User: The target is an acyltransferase, with this sequence: MIEDDVVIGPNVTLIGASHKKEDIAKYGKVVTTTKGKITVKKGSWIGAGSIILPNVTIHEGAVVGAGAVVTKDVEPYTIVAGVPARKIGVVK

The starting antibody Fv, numbered sequentially along each chain, is: VH: QVQLQQSGPGLVKPSGTLSLTCAVSGASDPGNAWWSWVRQSPGRGLEWIGGITGLGITFYSPSLKSRVTMSVDQPKNQFSLHLTSVTAADTAVYYCARYDDLDSYWGQGTLVTVSS VL: DIQLTQSPSSLSVSVGDRVTITCRASQAILLVLAWYQQKPGKAPKLLLYASTILGSGVPSRFSGSGSGTDFTLTISSLQPEDFATYYCQHFNKVHFFGGGTKVEIK

Predicted structure:
Amino acid sequence: MIEDDVVIGPNVTLIGASHKKEDIAKYGKVVTTTKGKITVKKGSWIGAGSIILPNVTIHEGAVVGAGAVVTKDVEPYTIVAGVPARKIGVVK
Amino acid sequence: QVQLQQSGPGLVKPSGTLSLTCAVSGASDPGNAWWSWVRQSPGRGLEWIGGITGLGITFYSPSLKSRVTMSVDQPKNQFSLHLTSVTAADTAVYYCARYDDLDSYWGQGTLVTVSS
Amino acid sequence: DIQLTQSPSSLSVSVGDRVTITCRASQAILLVLAWYQQKPGKAPKLLLYASTILGSGVPSRFSGSGSGTDFTLTISSLQPEDFATYYCQHFNKVHFFGGGTKVEIK
Repeated sequence: MIEDDVVIGPNVTLIGASHKKEDIAKYGKVVTTTKGKITVKKGSWIGAGSIILPNVTIHEGAVVGAGAVVTKDVEPYTIVAGVPARKIGVVK
Repeated sequence: QVQLQQSGPGLVKPSGTLSLTCAVSGASDPGNAWWSWVRQSPGRGLEWIGGITGLGITFYSPSLKSRVTMSVDQPKNQFSLHLTSVTAADTAVYYCARYDDLDSYWGQGTLVTVSS
Repeated sequence: DIQLTQSPSSLSVSVGDRVTITCRASQAILLVLAWYQQKPGKAPKLLLYASTILGSGVPSRFSGSGSGTDFTLTISSLQPEDFATYYCQHFNKVHFFGGGTKVEIK
């Protein structure tokens, strides 16, 4: 589920149990899994080329750095980066 | 608590294949974890070999990319390293590792010697 | 590729000394940098990441600074258990380690 005011860069991969048609159009490649869903909360920003794993929530106002691999939930108003993604700062 | 146990042969012949396995216990979500192989030799220090998720998404060191594969066996909570065409330069202590925000978990290390 | 250059390669110091170790990246890496401690015969241990954030259970005498290309690890008052080798690491899609800095008893 993707909320309003979300920015998703090109070539972001969301690996989940199901995807809306509009979300599938954002993939460069479809990855099928039986794992849980991904939730992207309002106001968040997902950098280009990132990979978001199943059962991950990107919370309100969070920032995912380009090319990150997000393996667990991202707290509201935090900045994560790297592989695996780790908190490197805060927003606000 | 996450624990990593390594297994695999400590002696490999030149031009052969180095194969190691890391068994994981105590992990709450091994499918979403990020696992890495790192090696250490006396002349080269720590060297990252590559990383893999429980779903099989891999990134490899560019210097080893042509010779390395990693795989995961989700039912067994194990992940494996294969390095082909080995030479004496591949003699090292090999570690598997898992990273969290504030923690790193490492296997015990396996000395692999490449020798006739 | 990113190269990480650590200085110095080794130090001879005494308990209680202030120790500073530097890591220089060949290009800007923002805050995607970590520091590890390794004692002989042991696996590395995470000390801090994002230049300044301490890992779990790491004593407050360890601190870090820097951003972009130049990073430092500081031990404010060296303890006997701090004699070890220290490595910096960039942890993006490709991981790179510095060459290490060995901190030895004088």

Model: All structures and binding effects here are computed, not measured.

User: What does the first trial, light-chain F91Y+K93Q, do?

Model: It is predicted to be beneficial and becomes the parent. Light-chain Y91 keeps the phenylalanine's packing against target G82 and R86 and its backbone hydrogen bond with V83. Light-chain Q93 gives up the lysine's contact with target V83 but hydrogen-bonds to the backbone of G49 and G67. An amide plausibly suits these glycine loops, though neither change is tested alone.

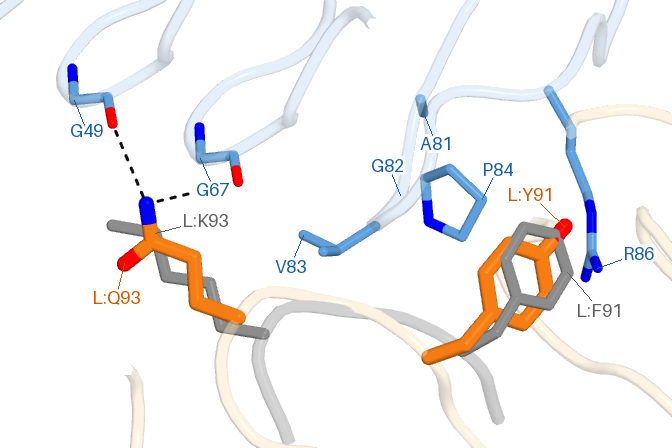
Light-chain F91Y+K93Q near target G49, G67, G82, V83 and R86, with old side chains gray, new ones orange and target residues blue. Throughout, dashed lines are the polar contacts of just the one model drawn; only those that persist from model to model count as bonds in the text.

User: What about heavy-chain I57Y+Y99F?

Model: The pair is predicted to be neutral, so the parent stays. Heavy-chain Y57 covers target I15 and I51 as isoleucine does, and heavy-chain F99 still meets target P84 without the hydroxyl.

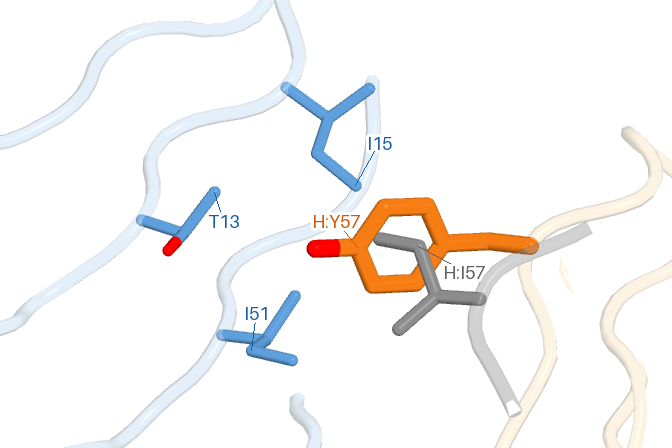
Heavy-chain I57Y beside target T13, I15 and I51.

User: And heavy-chain N32T + light-chain Y91W?

Model: Computed binding goes down sharply. Heavy-chain N32 hydrogen-bonds to the backbone of target P54 and T71, whereas threonine only grazes T71. Light-chain W91 adds contacts with target V83 and P84, but heavy-chain Y99 loses target P84 and heavy-chain D100 loses its bond to target R86. Threonine may be too short, or tryptophan may crowd its neighbors.

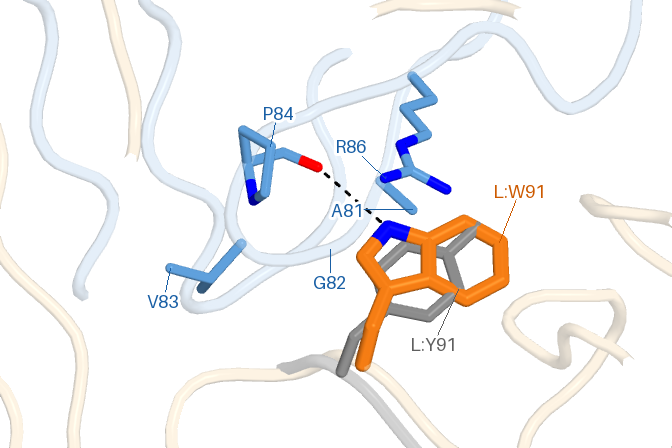
Light-chain Y91W against target G82, V83, P84 and R86.

User: How does heavy-chain F59L + light-chain A50N fare?

Model: The calculation strongly disfavors it. Heavy-chain residue 59 shifts from target I51 to V83, and light-chain residue 50 trades packing on target I88 for a hydrogen bond to the K87 backbone. Light-chain Q93 also loses its hydrogen bonds, and the new contacts apparently do not compensate.

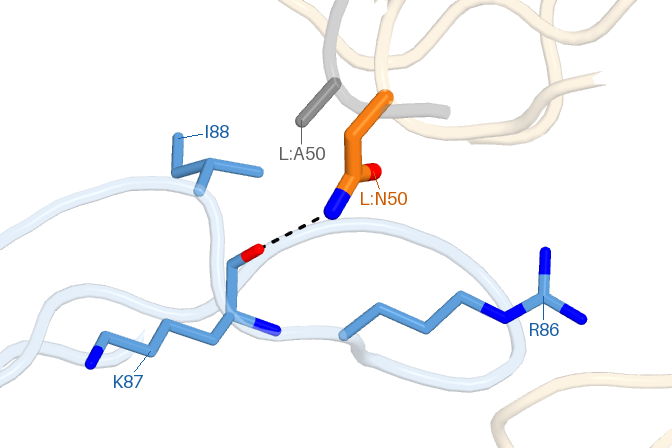
Light-chain A50N beside target R86, K87 and I88.

User: What happens with heavy-chain W34N + light-chain Y91F?

Model: This is predicted to be very damaging. Heavy-chain W34 spans target V83 and P84, while asparagine reaches only P84. Light-chain F91 keeps the tyrosine's contacts, so a small polar residue on that hydrophobic patch is the likelier cause, though the missing hydroxyl could contribute.

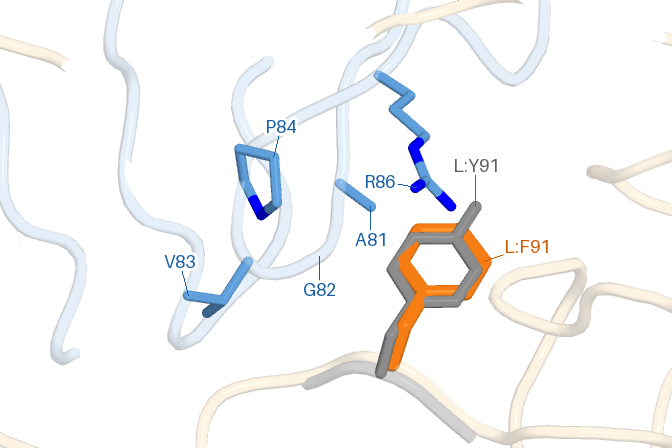
Light-chain Y91F near target G82, V83 and R86.

User: Consider heavy-chain N32G+D101H + light-chain Y49T.

Model: These changes are predicted to weaken binding greatly. Heavy-chain G32 has no side chain to bond with target P54 and T71. Heavy-chain H101 rests against target R86 and K87 but forfeits the salt bridge to K72, and light-chain T49 hardly reaches target R86, where the tyrosine ring lay. Any of these losses could matter.

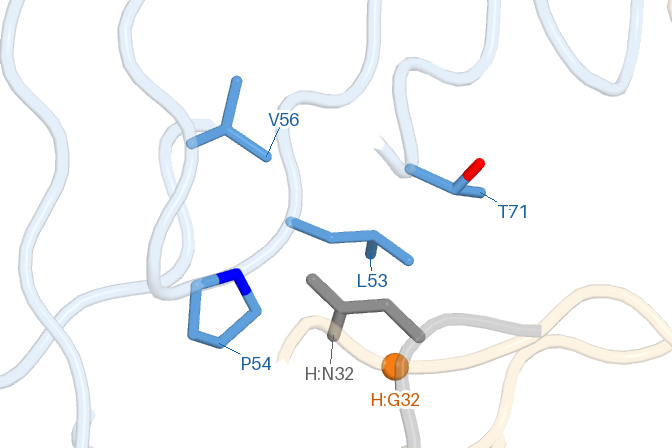
Heavy-chain N32G near target L53, P54 and T71.

User: What of heavy-chain N32W+W34Y?

Model: It is predicted to be deleterious. Heavy-chain W32 lies against target K35 and P54, without the asparagine's hydrogen bonds. Since heavy-chain Y34 still covers target V83 and P84, those missing bonds are the more plausible explanation.

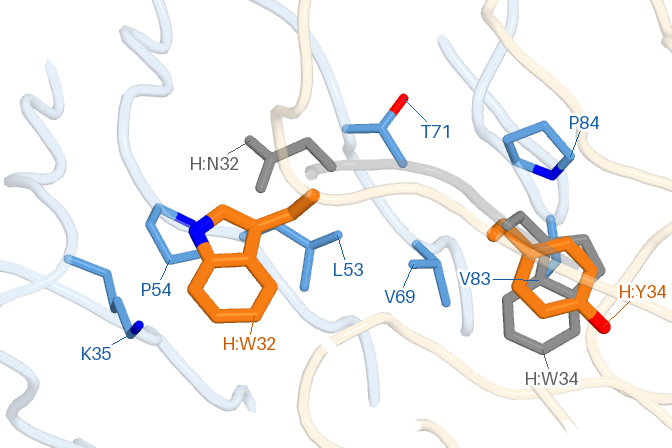
Heavy-chain N32W+W34Y among target K35, P54, T71, V83 and P84.

User: And heavy-chain N32K+D101P?

Model: Computed binding goes down. Heavy-chain K32 bonds to the backbone of target N55 instead of P54 and T71. Heavy-chain P101 gains a backbone hydrogen bond to target R86 but cannot form the salt bridge with K72. That target lysine now sits near heavy-chain R98, which suggests charge repulsion.

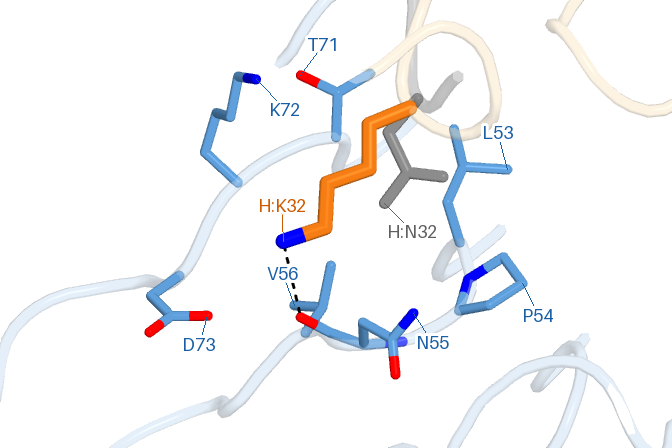
Heavy-chain N32K near target P54, N55 and T71.

User: What does heavy-chain L55T + light-chain Y91N give?

Model: It is heavily disfavored by the calculation. Heavy-chain T55 keeps target P54 but loses I15. Light-chain N91 holds the backbone bond with target V83, yet loses the ring's packing on G82 and R86. Both changes remove nonpolar surface, probably leaving a looser fit.

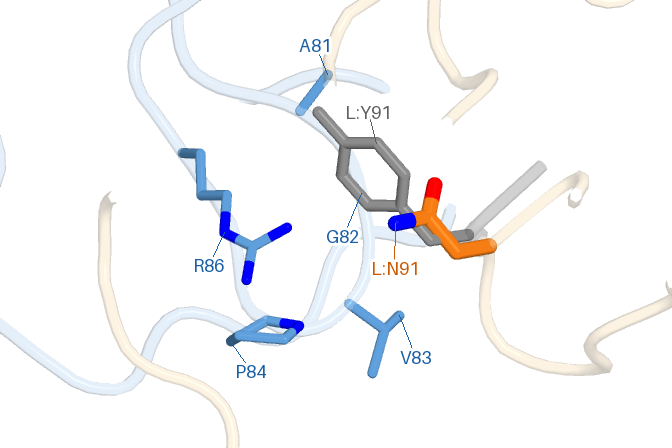
Light-chain Y91N beside target G82, V83 and R86.

User: How about heavy-chain L55G+D101E + light-chain L31K?

Model: The set is predicted to be tolerated, without displacing the parent. Heavy-chain G55 lets go of target I15 and P54, suggesting that the leucine is dispensable. Heavy-chain E101 exchanges the salt bridge with target K72 for packing and a backbone hydrogen bond to R86. Light-chain K31 touches target I88 as leucine does.

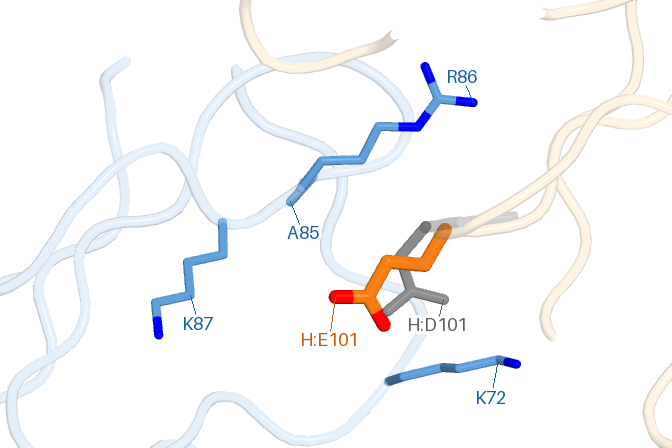
Heavy-chain D101E near target K72 and R86.

User: What follows from heavy-chain D100A + light-chain Y91R?

Model: Computed binding goes down steeply. Heavy-chain A100 loses the backbone hydrogen bond to target R86, and light-chain R91 lacks the tyrosine's packing on target G82 and R86. Placing one arginine near another may also cost something, despite a new salt bridge from heavy-chain D101 to target R86.

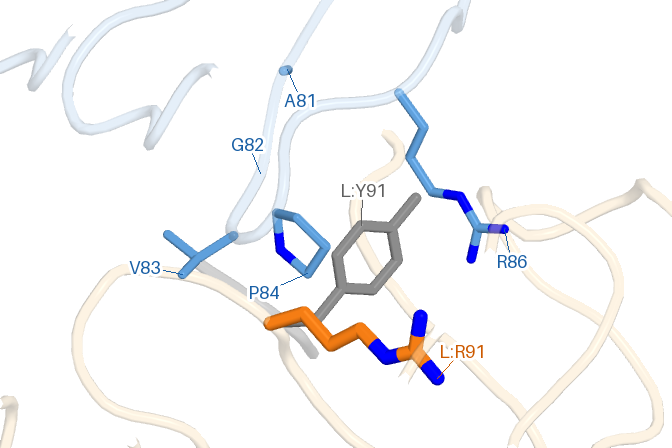
Light-chain Y91R near target G82, V83 and R86.

User: And heavy-chain Y99E + light-chain N92G?

Model: The calculation favors this pair, making it the new parent. Heavy-chain E99 retains contact with target P84 and adds a salt bridge to R86. Light-chain G92 gives up a hydrogen bond to the target A66 backbone, while heavy-chain D100 gains a salt bridge with target K72. Better pairing with these basic residues may explain the gain.

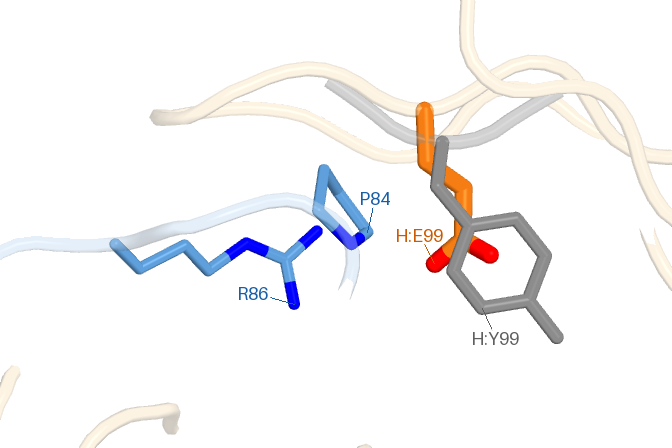
Heavy-chain Y99E beside target P84 and R86.

User: What does heavy-chain W34F+L102T + light-chain G92N do?

Model: Computed binding is about level, and the parent is kept. Heavy-chain F34 covers target V83 and P84 like tryptophan, so a smaller hydrophobic group seems sufficient. Before and after, heavy-chain residue 102 and light-chain residue 92 only skim the target.

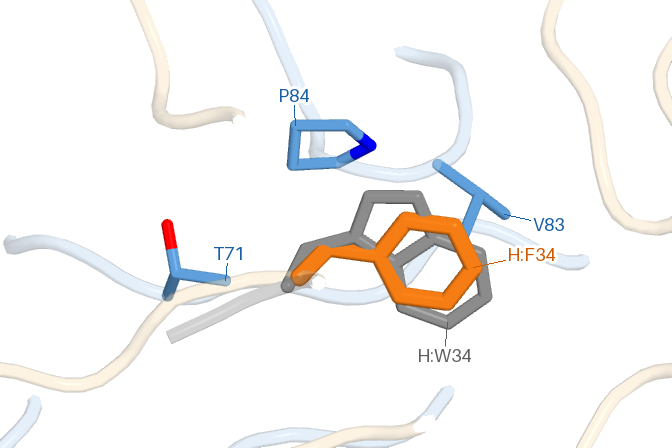
Heavy-chain W34F near target T71, V83 and P84.

User: Consider heavy-chain D103T + light-chain Y49F+Y91G.

Model: This trial is predicted to be highly deleterious. Heavy-chain T103 loses the aspartate's backbone hydrogen bond to target R86, although light-chain F49 still lies against that arginine. Light-chain G91 preserves the backbone bond with target V83 but has nothing to cover G82 and R86. Reduced support around target R86 is a likely cause.

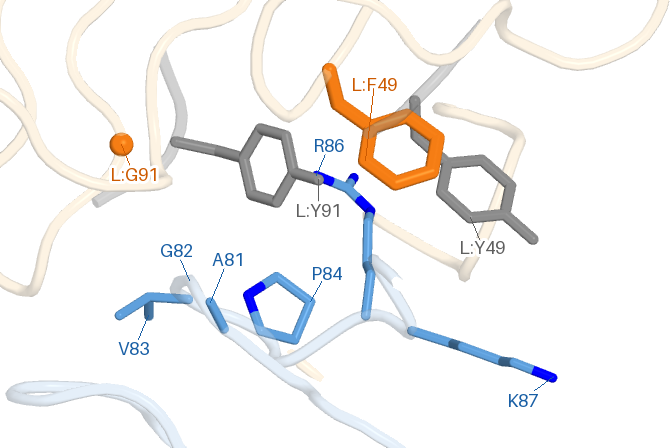
Light-chain Y49F+Y91G around target G82, V83 and R86.

User: How does heavy-chain N32K + light-chain I53T fare?

Model: It is predicted to be neutral and is not carried forward. Heavy-chain K32 again bonds to target N55 in place of P54 and T71. Light-chain I53 merely brushes target K87, so threonine has little to lose.

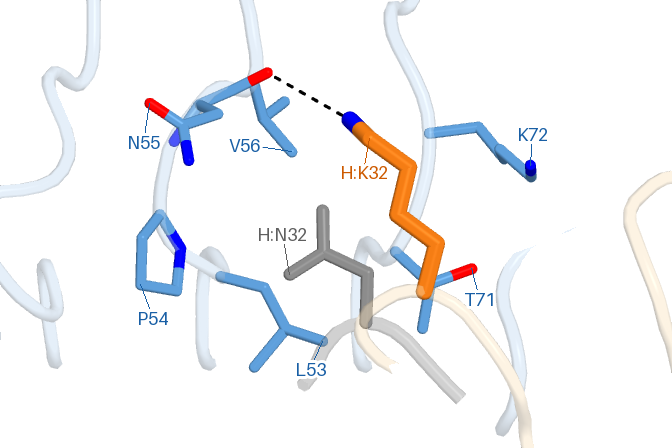
Heavy-chain N32K beside target P54, N55 and T71.

User: What about heavy-chain N32K+W34L+T53I?

Model: The combination is predicted to strengthen binding and becomes the parent. Here heavy-chain K32 bonds to the backbone of target P54 and T71, as asparagine does. Heavy-chain L34 still covers target V83 and P84, while heavy-chain residue 53 moves from target L53 to V69, T71 and P84. The smaller leucine may make room for isoleucine on this largely hydrophobic surface. The gain comes even though heavy-chain E99 loses its salt bridge.

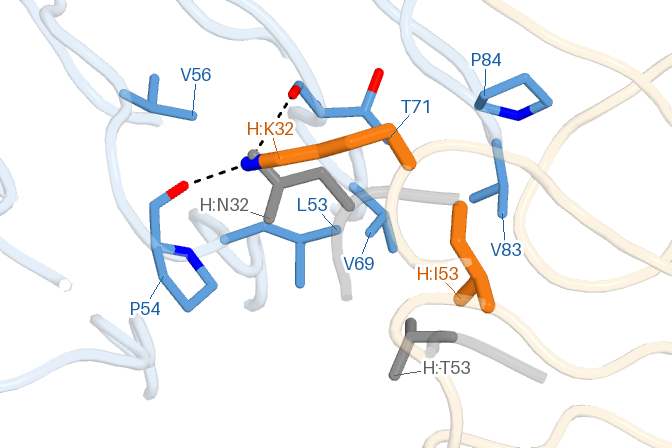
Heavy-chain N32K+T53I among target L53, P54, V69, T71 and P84.

User: And heavy-chain L102Y + light-chain Q93L?

Model: They are disfavored by the calculation. Heavy-chain residue 102 remains at the fringe, near target R86. Light-chain L93 cannot make the glutamine's hydrogen bond to target G67 and draws back from G67 and V83, suggesting that this spot prefers a polar side chain.

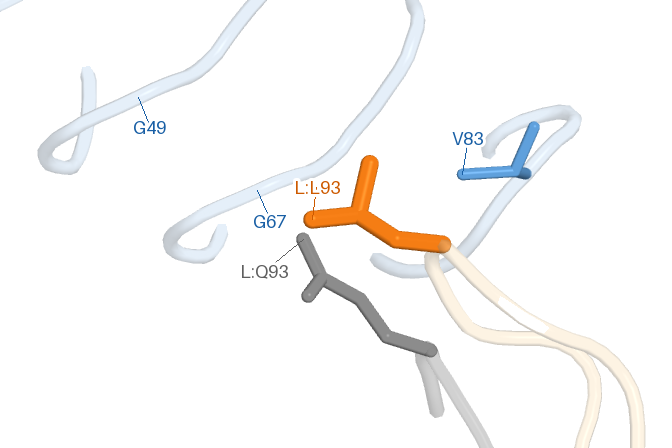
Light-chain Q93L near target G49, G67 and V83.

User: What happens with heavy-chain G31A+L34F + light-chain Y91E?

Model: The changes are predicted to be damaging. Heavy-chain A31 loses only a glancing contact with target L53. Heavy-chain F34 keeps target V83 and P84, but heavy-chain I53 slips off target T71 and P84. Light-chain E91 gains a salt bridge to target R86 while losing the ring's packing, so charge may be a poor substitute there.

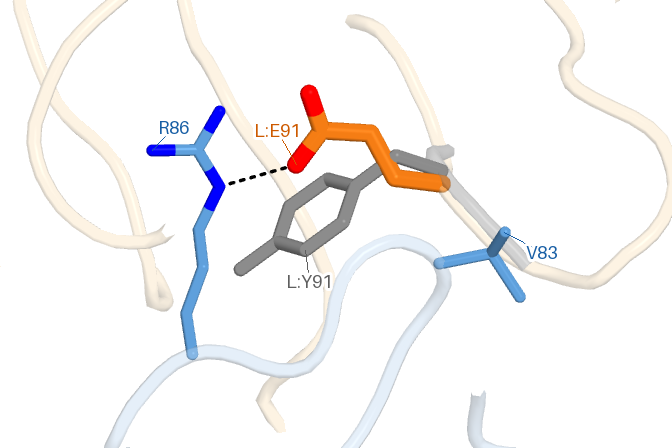
Light-chain Y91E near target V83 and R86, with the old binder overlaid on the new pose.

User: Which design comes out best?

Model: The one carrying heavy-chain N32K+W34L+T53I+Y99E and light-chain F91Y+N92G+K93Q. The calculation favors it far above the start and models its interface confidently.

Its sequence is: VH: QVQLQQSGPGLVKPSGTLSLTCAVSGASDPGKALWSWVRQSPGRGLEWIGGIIGLGITFYSPSLKSRVTMSVDQPKNQFSLHLTSVTAADTAVYYCAREDDLDSYWGQGTLVTVSS VL: DIQLTQSPSSLSVSVGDRVTITCRASQAILLVLAWYQQKPGKAPKLLLYASTILGSGVPSRFSGSGSGTDFTLTISSLQPEDFATYYCQHYGQVHFFGGGTKVEIK

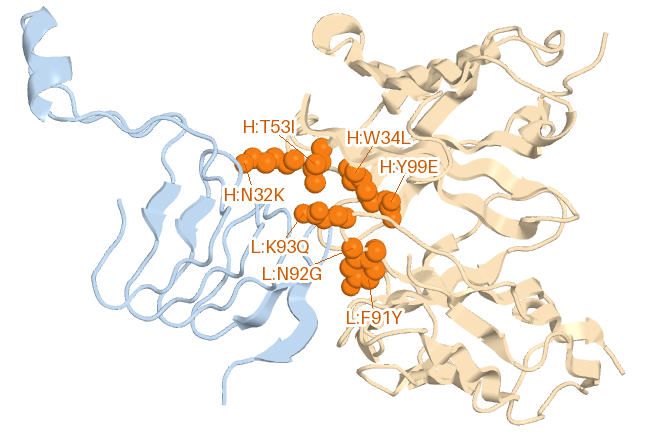
The whole final complex, with the target pale blue, the binder pale orange and side chains that differ from the start as orange spheres.

User: What does this target want from a binder?

Model: Because the changes come in groups, preferences at single positions are inferences. The predictions favor close packing along target G82 to R86. Tyrosine suits light-chain 91: every trial replacing it is disfavored, even though the backbone bond to target V83 survives. Light-chain Y49 adds a ring against target R86, and light-chain H95 bonds to the target V83 backbone.

Hydrophobic side chains are favored over target V69, V83 and P84, particularly heavy-chain L34 together with I53 and F59. Exposed target backbone appears to want hydrogen-bond donors: asparagine or a well-placed lysine at heavy-chain 32 for target P54 and T71, and glutamine at light-chain 93 for target G67. The acidic heavy-chain loop from 99 to 103 complements target K72 and R86, through a salt bridge and backbone hydrogen bonds respectively.

The predictions argue against small or charged residues at light-chain 91, a small polar residue at heavy-chain 34, and side chains that forfeit the hydrogen bonds at heavy-chain 32 or light-chain 93.